The target is a GGDEF domain-containing protein from Micromonosporaceae: MRKTLVVGLAAAALGAVAGRLSATPTIRVLRRQNDELAEQVRSDRLTGVLSRAGLEQAYSAANGRERFVIVVDLDTFKSVNDEHGHPAGDRVLSALGARLADLASRHHGWAGRLGGDEFALILADCTAAEALQAATYAVAAIVTESRTGPVQVRGSAGVAYAAAATSWSSALTDADIALYHAKQRGTVTLFEPGMTYPQRPAPRRRARDVRATN

The starting design is a 92-residue minibinder: SEHERRVRLMGKADTAEEAKAAAVELLKILKEEFKDDPNVVDIGVVVIVTEEDNGDPNIGYASVIIKSEEVLDKLEKILEDNGFGDWVLRLL

The predicted pose of the binder on its target:
Amino acid sequence: MRKTLVVGLAAAALGAVAGRLSATPTIRVLRRQNDELAEQVRSDRLTGVLSRAGLEQAYSAANGRERFVIVVDLDTFKSVNDEHGHPAGDRVLSALGARLADLASRHHGWAGRLGGDEFALILADCTAAEALQAATYAVAAIVTESRTGPVQVRGSAGVAYAAAATSWSSALTDADIALYHAKQRGTVTLFEPGMTYPQRPAPRRRARDVRATN
Amino acid sequence: SEHERRVRLMGKADTAEEAKAAAVELLKILKEEFKDDPNVVDIGVVVIVTEEDNGDPNIGYASVIIKSEEVLDKLEKILEDNGFGDWVLRLL
Repeated sequence: MRKTLVVGLAAAALGAVAGRLSATPTIRVLRRQNDELAEQVRSDRLTGVLSRAGLEQAYSAANGRERFVIVVDLDTFKSVNDEHGHPAGDRVLSALGARLADLASRHHGWAGRLGGDEFALILADCTAAEALQAATYAVAAIVTESRTGPVQVRGSAGVAYAAAATSWSSALTDADIALYHAKQRGTVTLFEPGMTYPQRPAPRRRARDVRATN
Repeated sequence: SEHERRVRLMGKADTAEEAKAAAVELLKILKEEFKDDPNVVDIGVVVIVTEEDNGDPNIGYASVIIKSEEVLDKLEKILEDNGFGDWVLRLL
């Protein structure tokens, strides 16, 4: 129990003391306010995840690592707002943001909102199989109450591998192409070389560009 | 709107039933505590349920729309006092 045990016990005791200090109402409130200020430039206020700009910055700062980019889109989200009102739609978006932030944290990555009902994940330290499983969870049903009864919304996701040198724009495009195919065939699709948009429009690029201006 | 902010309260559970029960209980508590508070505009809950038993968490989620940050201290105390101390509070 001499100096060696005292050092070990002191480290544990300091951890416990720091925990109690950080749990006091004044300290926790001040920490929340500081966190808010640091995030206000890069964060989406409705969902708490990164904004489109914040997500691009996070991707660019990922120093030479292999990553997976996942783009998520909610099926029938416009119907939720139209039929159940914006408060129900906002709760769905905020809940999706919380789910994606949790996924990102588990994979040392980031979650962000591209605009409207479109979101992206950047995952590191995972295999293709793990990224696909994360995407499957990301699109799982969200159930919320509304004045007209329960509302259930599911998503679709496109998954793309991004090599260390792959640009954000390229990775995002690959994931978006995969998402288009996910909406046609199933809920989740991994991008593969040779996948393209159909010969007609790329409405997702146009919708994203319009939403991104604000 | 201009002064309205969303507060997210989130907790994880091992089962869907636990997540649903926690969210419903928290909703009841929050509605009673804030029933006459003009600084609380809206309270709602969401439950995220996994379809597979693969280790992904079930999530209880509460959303509170507030007009004043003074509500944050009361929210934190309510969580602690009612057994929701492991729920994460975030002002959005």

The site combines a helical face of the target, from D90 to H107, with a neighboring stretch around Y137, a strand from I142 to E145, and a loop around T47. The binder's second strand pairs with the target strand and lays V46 and I48 against the helix near target A95, while its first strand and C-terminus reach the loop. All structures and binding effects here are computed, not measured. Each design mutates the template, meaning the best design so far.

## Design 1: L27K

Introduced into the template, L27K produces no net change in predicted binding. L27, in the binder's first helix, has no lasting contact with the target. Lysine reaches target E145 for a salt bridge, and binder V49 gains a backbone hydrogen bond to target A141. The new charge pair may barely repay the cost of shedding water. The template is unchanged.

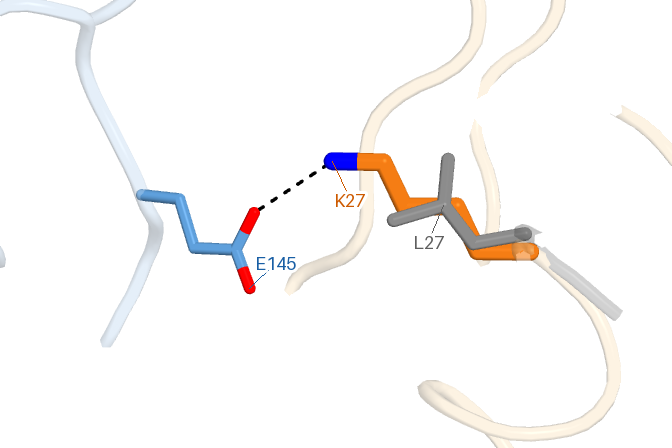
L27K and target E145, with the old side chain in gray, the new one in orange and the target in blue. These views use one predicted model apiece and draw its polar contacts as dashes; a bond that most other predictions lack is treated as absent in the text.

## Design 2: R90H

Taken on its own, R90H appears binding-neutral in the prediction. R90, in the binder's fourth strand, rests against target G48 and hydrogen bonds to its backbone. The shorter histidine gives this up, which suggests that the contact contributes little here. The template keeps arginine.

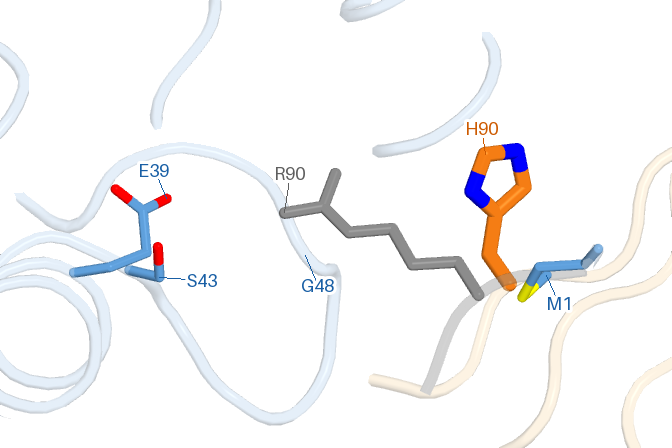
R90H with target M1, E39, S43 and G48.

## Design 3: S63Y

S63Y is predicted to make the binder bind worse. Serine, in the binder's third strand, only grazes target R91, and with tyrosine the binder can no longer be placed reliably. The ring may be too bulky for this spot, but there are no trustworthy new contacts to confirm that. S63 stays.

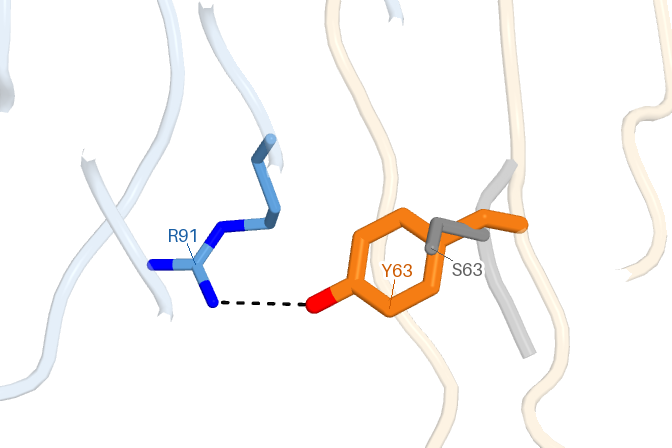
S63Y with target R91.

## Design 4: V49N/E76L

Introduced together, V49N/E76L produce a loss in predicted binding. Binder V49, in the loop after the second strand, brushes target A140 and A141, while E76 in the binder's second helix makes no consistent contact. The variant's binding mode is uncertain, so the contacts do not explain the loss, and neither mutation can be singled out. Both are dropped.

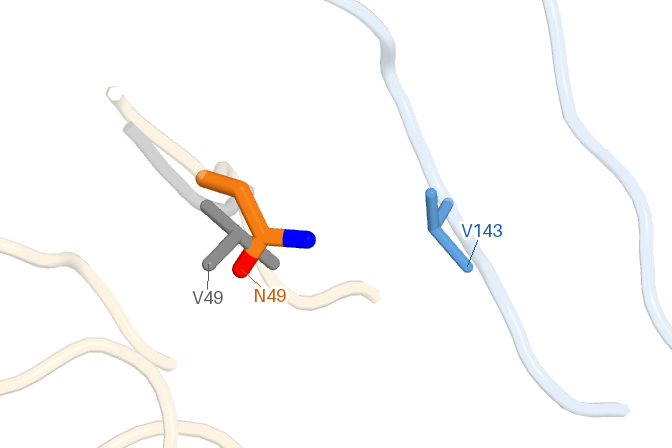
V49N with target V143.

## Design 5: V46E

By itself, V46E appears to disfavor binding in the model. This second-strand valine sits against target R91, A95 and T144, and the glutamate variant finds no dependable placement. Target R91 might look like a salt bridge partner, but putting a carboxylate into a packed spot beside A95 probably costs more than that pairing could return. Valine is retained.

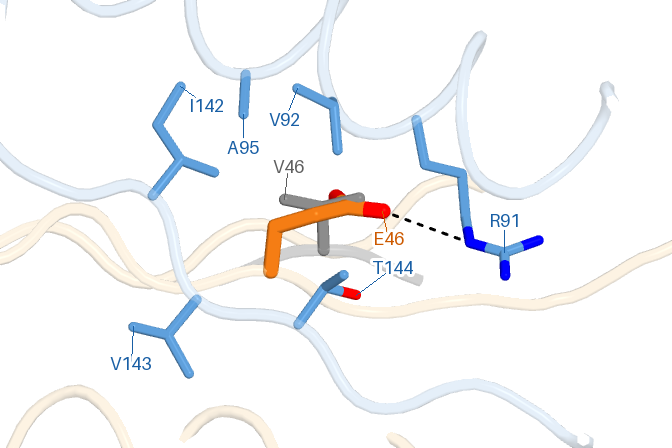
V46E with target R91, V92, A95, I142, V143 and T144.

## Design 6: V47R

With V47R, the binder is expected to bind worse. V47 joins the binder's second strand to target V143 through backbone hydrogen bonding, and the arginine variant has no well-defined docking. Arginine offers the same backbone groups, so the likely trouble is its long, charged side chain or the loss of valine's strong preference for strands. V47 stays.

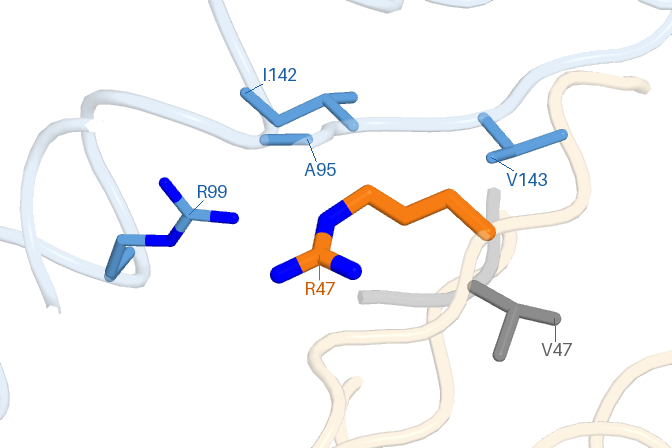
V47R laid onto the template's pose, with target A95, R99, I142 and V143.

## Design 7: L91H

Placed in the template, L91H lowers predicted binding. L91, in the binder's fourth strand, has no persistent target contact, yet histidine leaves the arrangement of the complex uncertain. The contacts do not explain this, though leucine may help support the binder's own fold. The mutation is not kept.

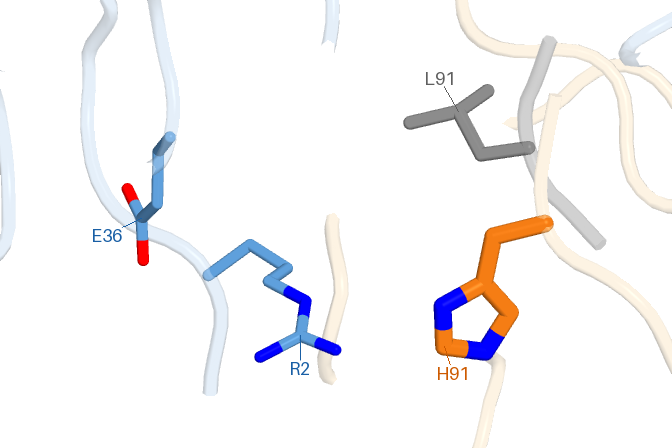
L91H with target R2 and E36.

## Design 8: D56Y

Taken alone, D56Y appears to favor predicted binding by a large margin. In this binder loop, aspartate forms a salt bridge with target R106 and touches Y137. Tyrosine instead lies against target L103, R106, Q133 and Y137. Elsewhere, binder V49 gains a backbone hydrogen bond to target A141, and binder K12 loses its salt bridge to target D102.

A broad ring can cover leucine, another aromatic ring and the aliphatic stems of polar side chains, and that burial plausibly outweighs the lost charge pairs. This design becomes the template.

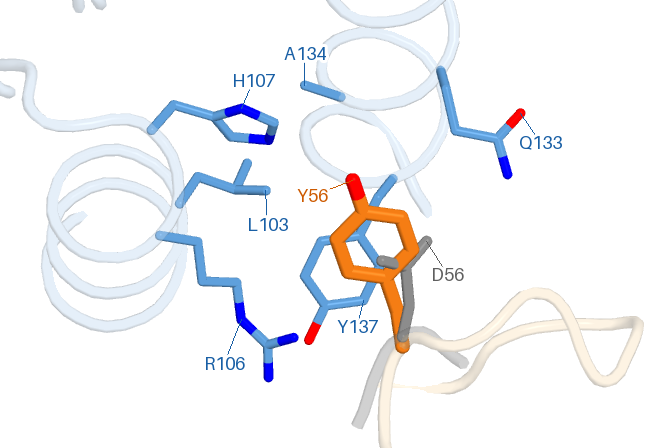
D56Y with target L103, R106, H107, Q133, A134 and Y137.

## Design 9: I48L

I48L is predicted to make the binder bind far better. In the current template, this second-strand isoleucine leans on target R99, whereas leucine reaches A95 and I142 as well. The residues are isomers, so the gain probably comes from shape: branching farther from the backbone seems to suit the space between the target's helix and strand.

The neighbors adjust too. Binder M10 meets target A98 as binder Y61 leaves it, Y61 hydrogen bonds to target S94, and the backbone of binder V49 bonds to target R99. Binder R8 loses its bond to the target T47 backbone. I48L is carried forward.

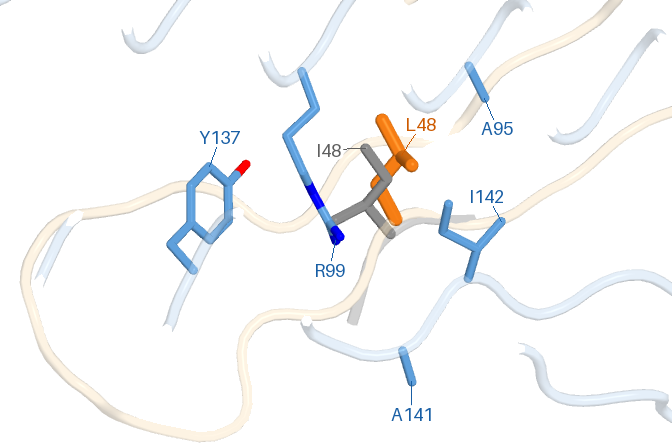
I48L with target A95, R99, Y137, A141 and I142.

## Design 10: Y61I

Introduced into the template, Y61I produces a gain in predicted binding. Tyrosine, in the binder's third strand, hydrogen bonds to target S94 and covers S94 and A95. Isoleucine keeps only the A95 contact, but binder R8 now bonds to the backbones of target T47 and S94, and binder L92 settles against T47. The smaller, strand-friendly side chain may let its neighbors sit closer. Y61I joins the template.

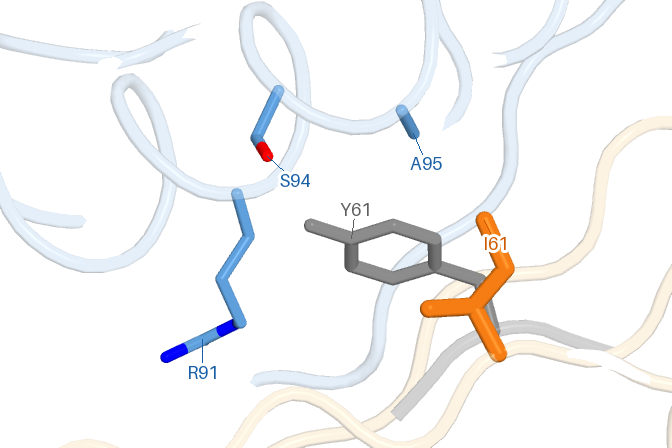
Y61I with target R91, S94 and A95.

## Design 11: R8F

On its own, R8F appears neutral for modelled binding. R8, in the binder's first strand, hydrogen bonds to target T47 and S94 and lies across S94 and A98. Phenylalanine loses those bonds but covers target S94, A95 and A98. Binder R6 and R90 pick up contacts while M10 and P57 lose some, so the trades seem to cancel. The template keeps R8.

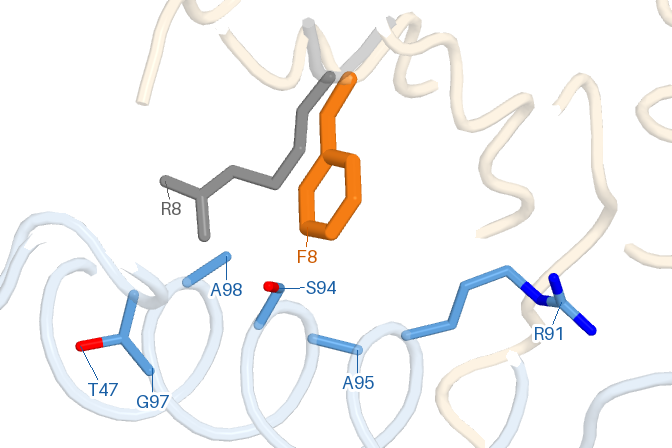
R8F with target T47, R91, S94, A95, G97 and A98.

## Design 12: R8Y

R8Y is expected to make the binder bind far worse. Tyrosine covers the same residues as phenylalanine and replaces arginine's hydrogen bonds with bonds to the backbones of target R91 and A95. Binder M10 loses contact with target A98, and binder I61 with target A95.

Since phenylalanine is tolerated, the hydroxyl is the likely problem. Accommodating it against the helix may disturb nearby packing, even though it finds hydrogen bond partners. R8 stays.

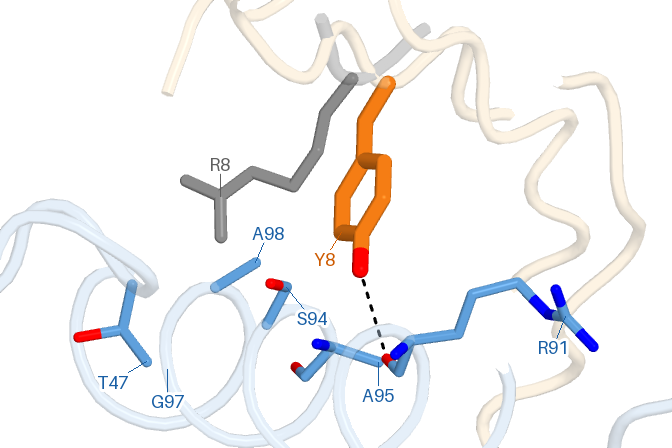
R8Y with target T47, R91, S94, A95, G97 and A98.

## Design 13: R8P

Put into the template, R8P produces a large loss in predicted binding. Proline retains none of arginine's contacts, binder M10 comes away from target A98, and binder R90 loses its bond to target G48. With no backbone NH and a constrained ring, proline probably distorts the first strand as well. The mutation is discarded.

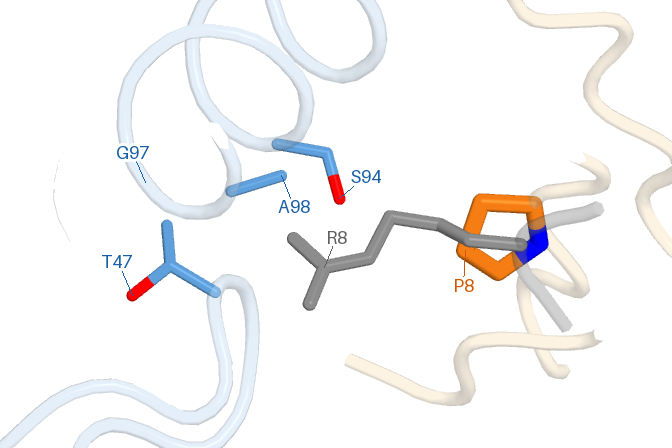
R8P with target T47, S94, G97 and A98.

## Design 14: L92R

Taken by itself, L92R appears to strongly disfavor binding in the prediction. The binder's terminal leucine rests on target T47, while arginine moves to G48. Binder R8 and R90 lose their hydrogen bonds to the backbones of target S94 and G48, respectively. A compact nonpolar side chain may help seat this edge of the interface. Leucine is kept.

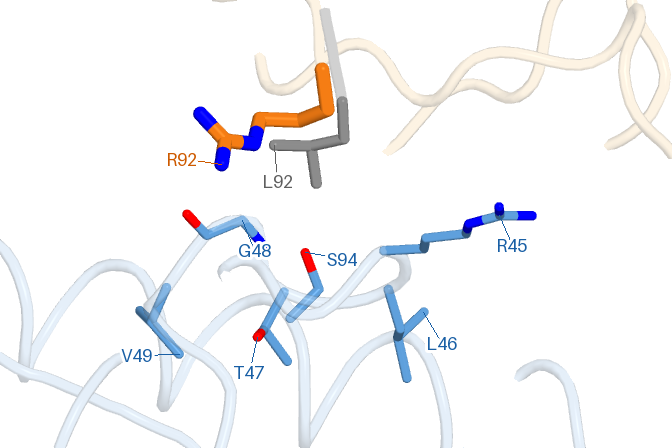
L92R with target R45, L46, T47, G48, V49 and S94.

## Design 15: L27K/T50N

Together, L27K/T50N are predicted to make the binder bind better. Binder position 27 has no stable target contact before or after, and loop position 50 touches target Y137 as either threonine or asparagine. The visible gain is elsewhere, with binder V46 packing against target T144.

L27K alone was neutral on an earlier template, which hints at T50N, but this design does not separate them and their own contacts do not explain the gain. Both enter the template.

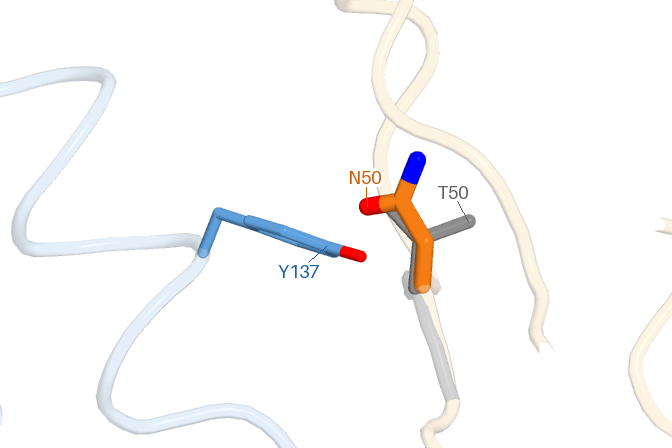
T50N with target Y137.

## Design 16: K20R/V49N

Added to the template, K20R/V49N produce no net change in computed binding. In the binder's first helix, arginine loses the salt bridge that K20 makes with target E145. Binder N49 preserves valine's backbone hydrogen bonds to target R99 and A141, along with its packing on A141.

These bonds need no particular side chain, which may explain the tolerance. The loss in design 4 could therefore reflect E76L or the different template. Neither K20R nor V49N is adopted.

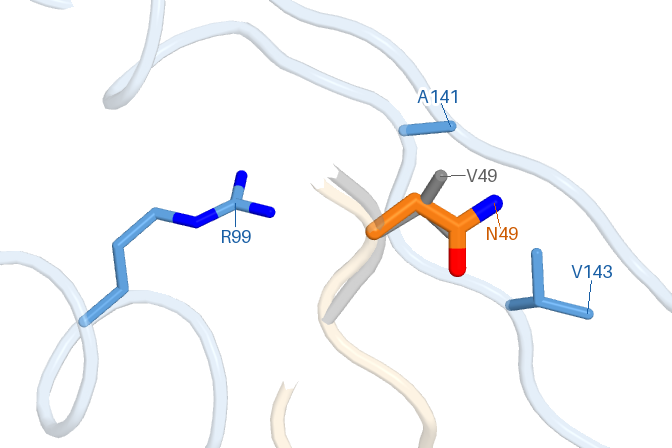
V49N with target R99, A141 and V143.

## Design 17: E52Q

Taken alone, E52Q appears binding-neutral in the model. Glutamate and glutamine at this binder loop position both just skim target T136, so removing the charge has little at the interface to act on. E52 remains.

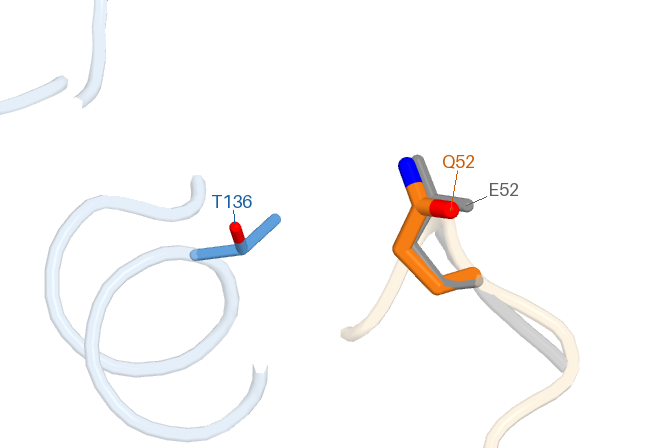
E52Q with target T136.

## Design 18: E51A

With E51A, the binder is predicted to bind no differently. Alanine removes this binder loop's salt bridge to target R154, and target E145 switches partners from binder K20 to K27. These charge pairs seem to be dispensable or interchangeable. The template keeps E51.

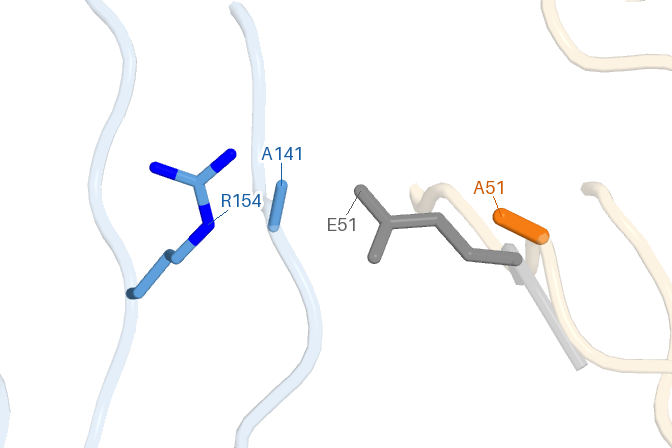
E51A with target A141 and R154.

## The overall best and what the target wants

Design 15 is the best overall. It carries L27K/I48L/T50N/D56Y/Y61I, has a confidently modelled interface, and is predicted to bind far better than the start.

Its sequence is: SEHERRVRLMGKADTAEEAKAAAVELKKILKEEFKDDPNVVDIGVVVLVNEEDNGYPNIGIASVIIKSEEVLDKLEKILEDNGFGDWVLRLL

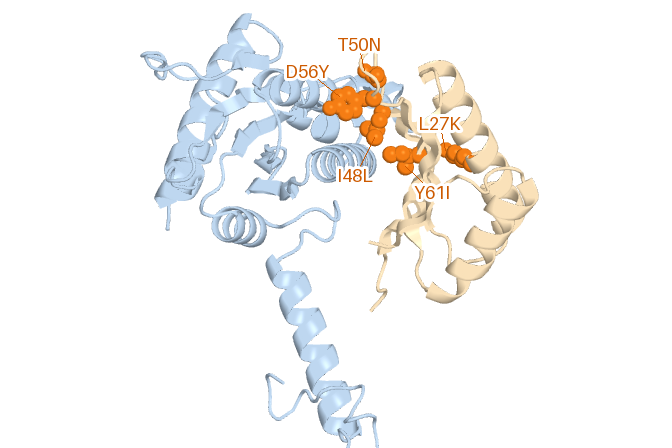
The whole final complex, with the target in pale blue, the binder in pale orange and side chains that differ from the start as orange spheres.

The predictions favor a binder that pairs its backbone with target A141 to T144, here through positions 45, 47 and 49, and places well-fitted aliphatic side chains around target A95. That means valine at binder position 46, leucine at 48 reaching target R99 and I142, and isoleucine at 61. They also favor tyrosine over aspartate at binder position 56, covering the patch formed by target L103, R106, Q133 and Y137.

At the other end of the site, binder position 8 does best with arginine or phenylalanine across target S94 and A98, and position 92 with leucine against target T47. Peripheral salt bridges, such as those to target E145 and R154, seem to matter much less than this packing.

In the binder, the predictions argue against glutamate at 46, arginine at 47 or 92, tyrosine at 8 or 63, proline at 8, and histidine at 91. They generally reward side chains that fit the surface while preserving the strand pairing, even at the price of a salt bridge or a side-chain hydrogen bond.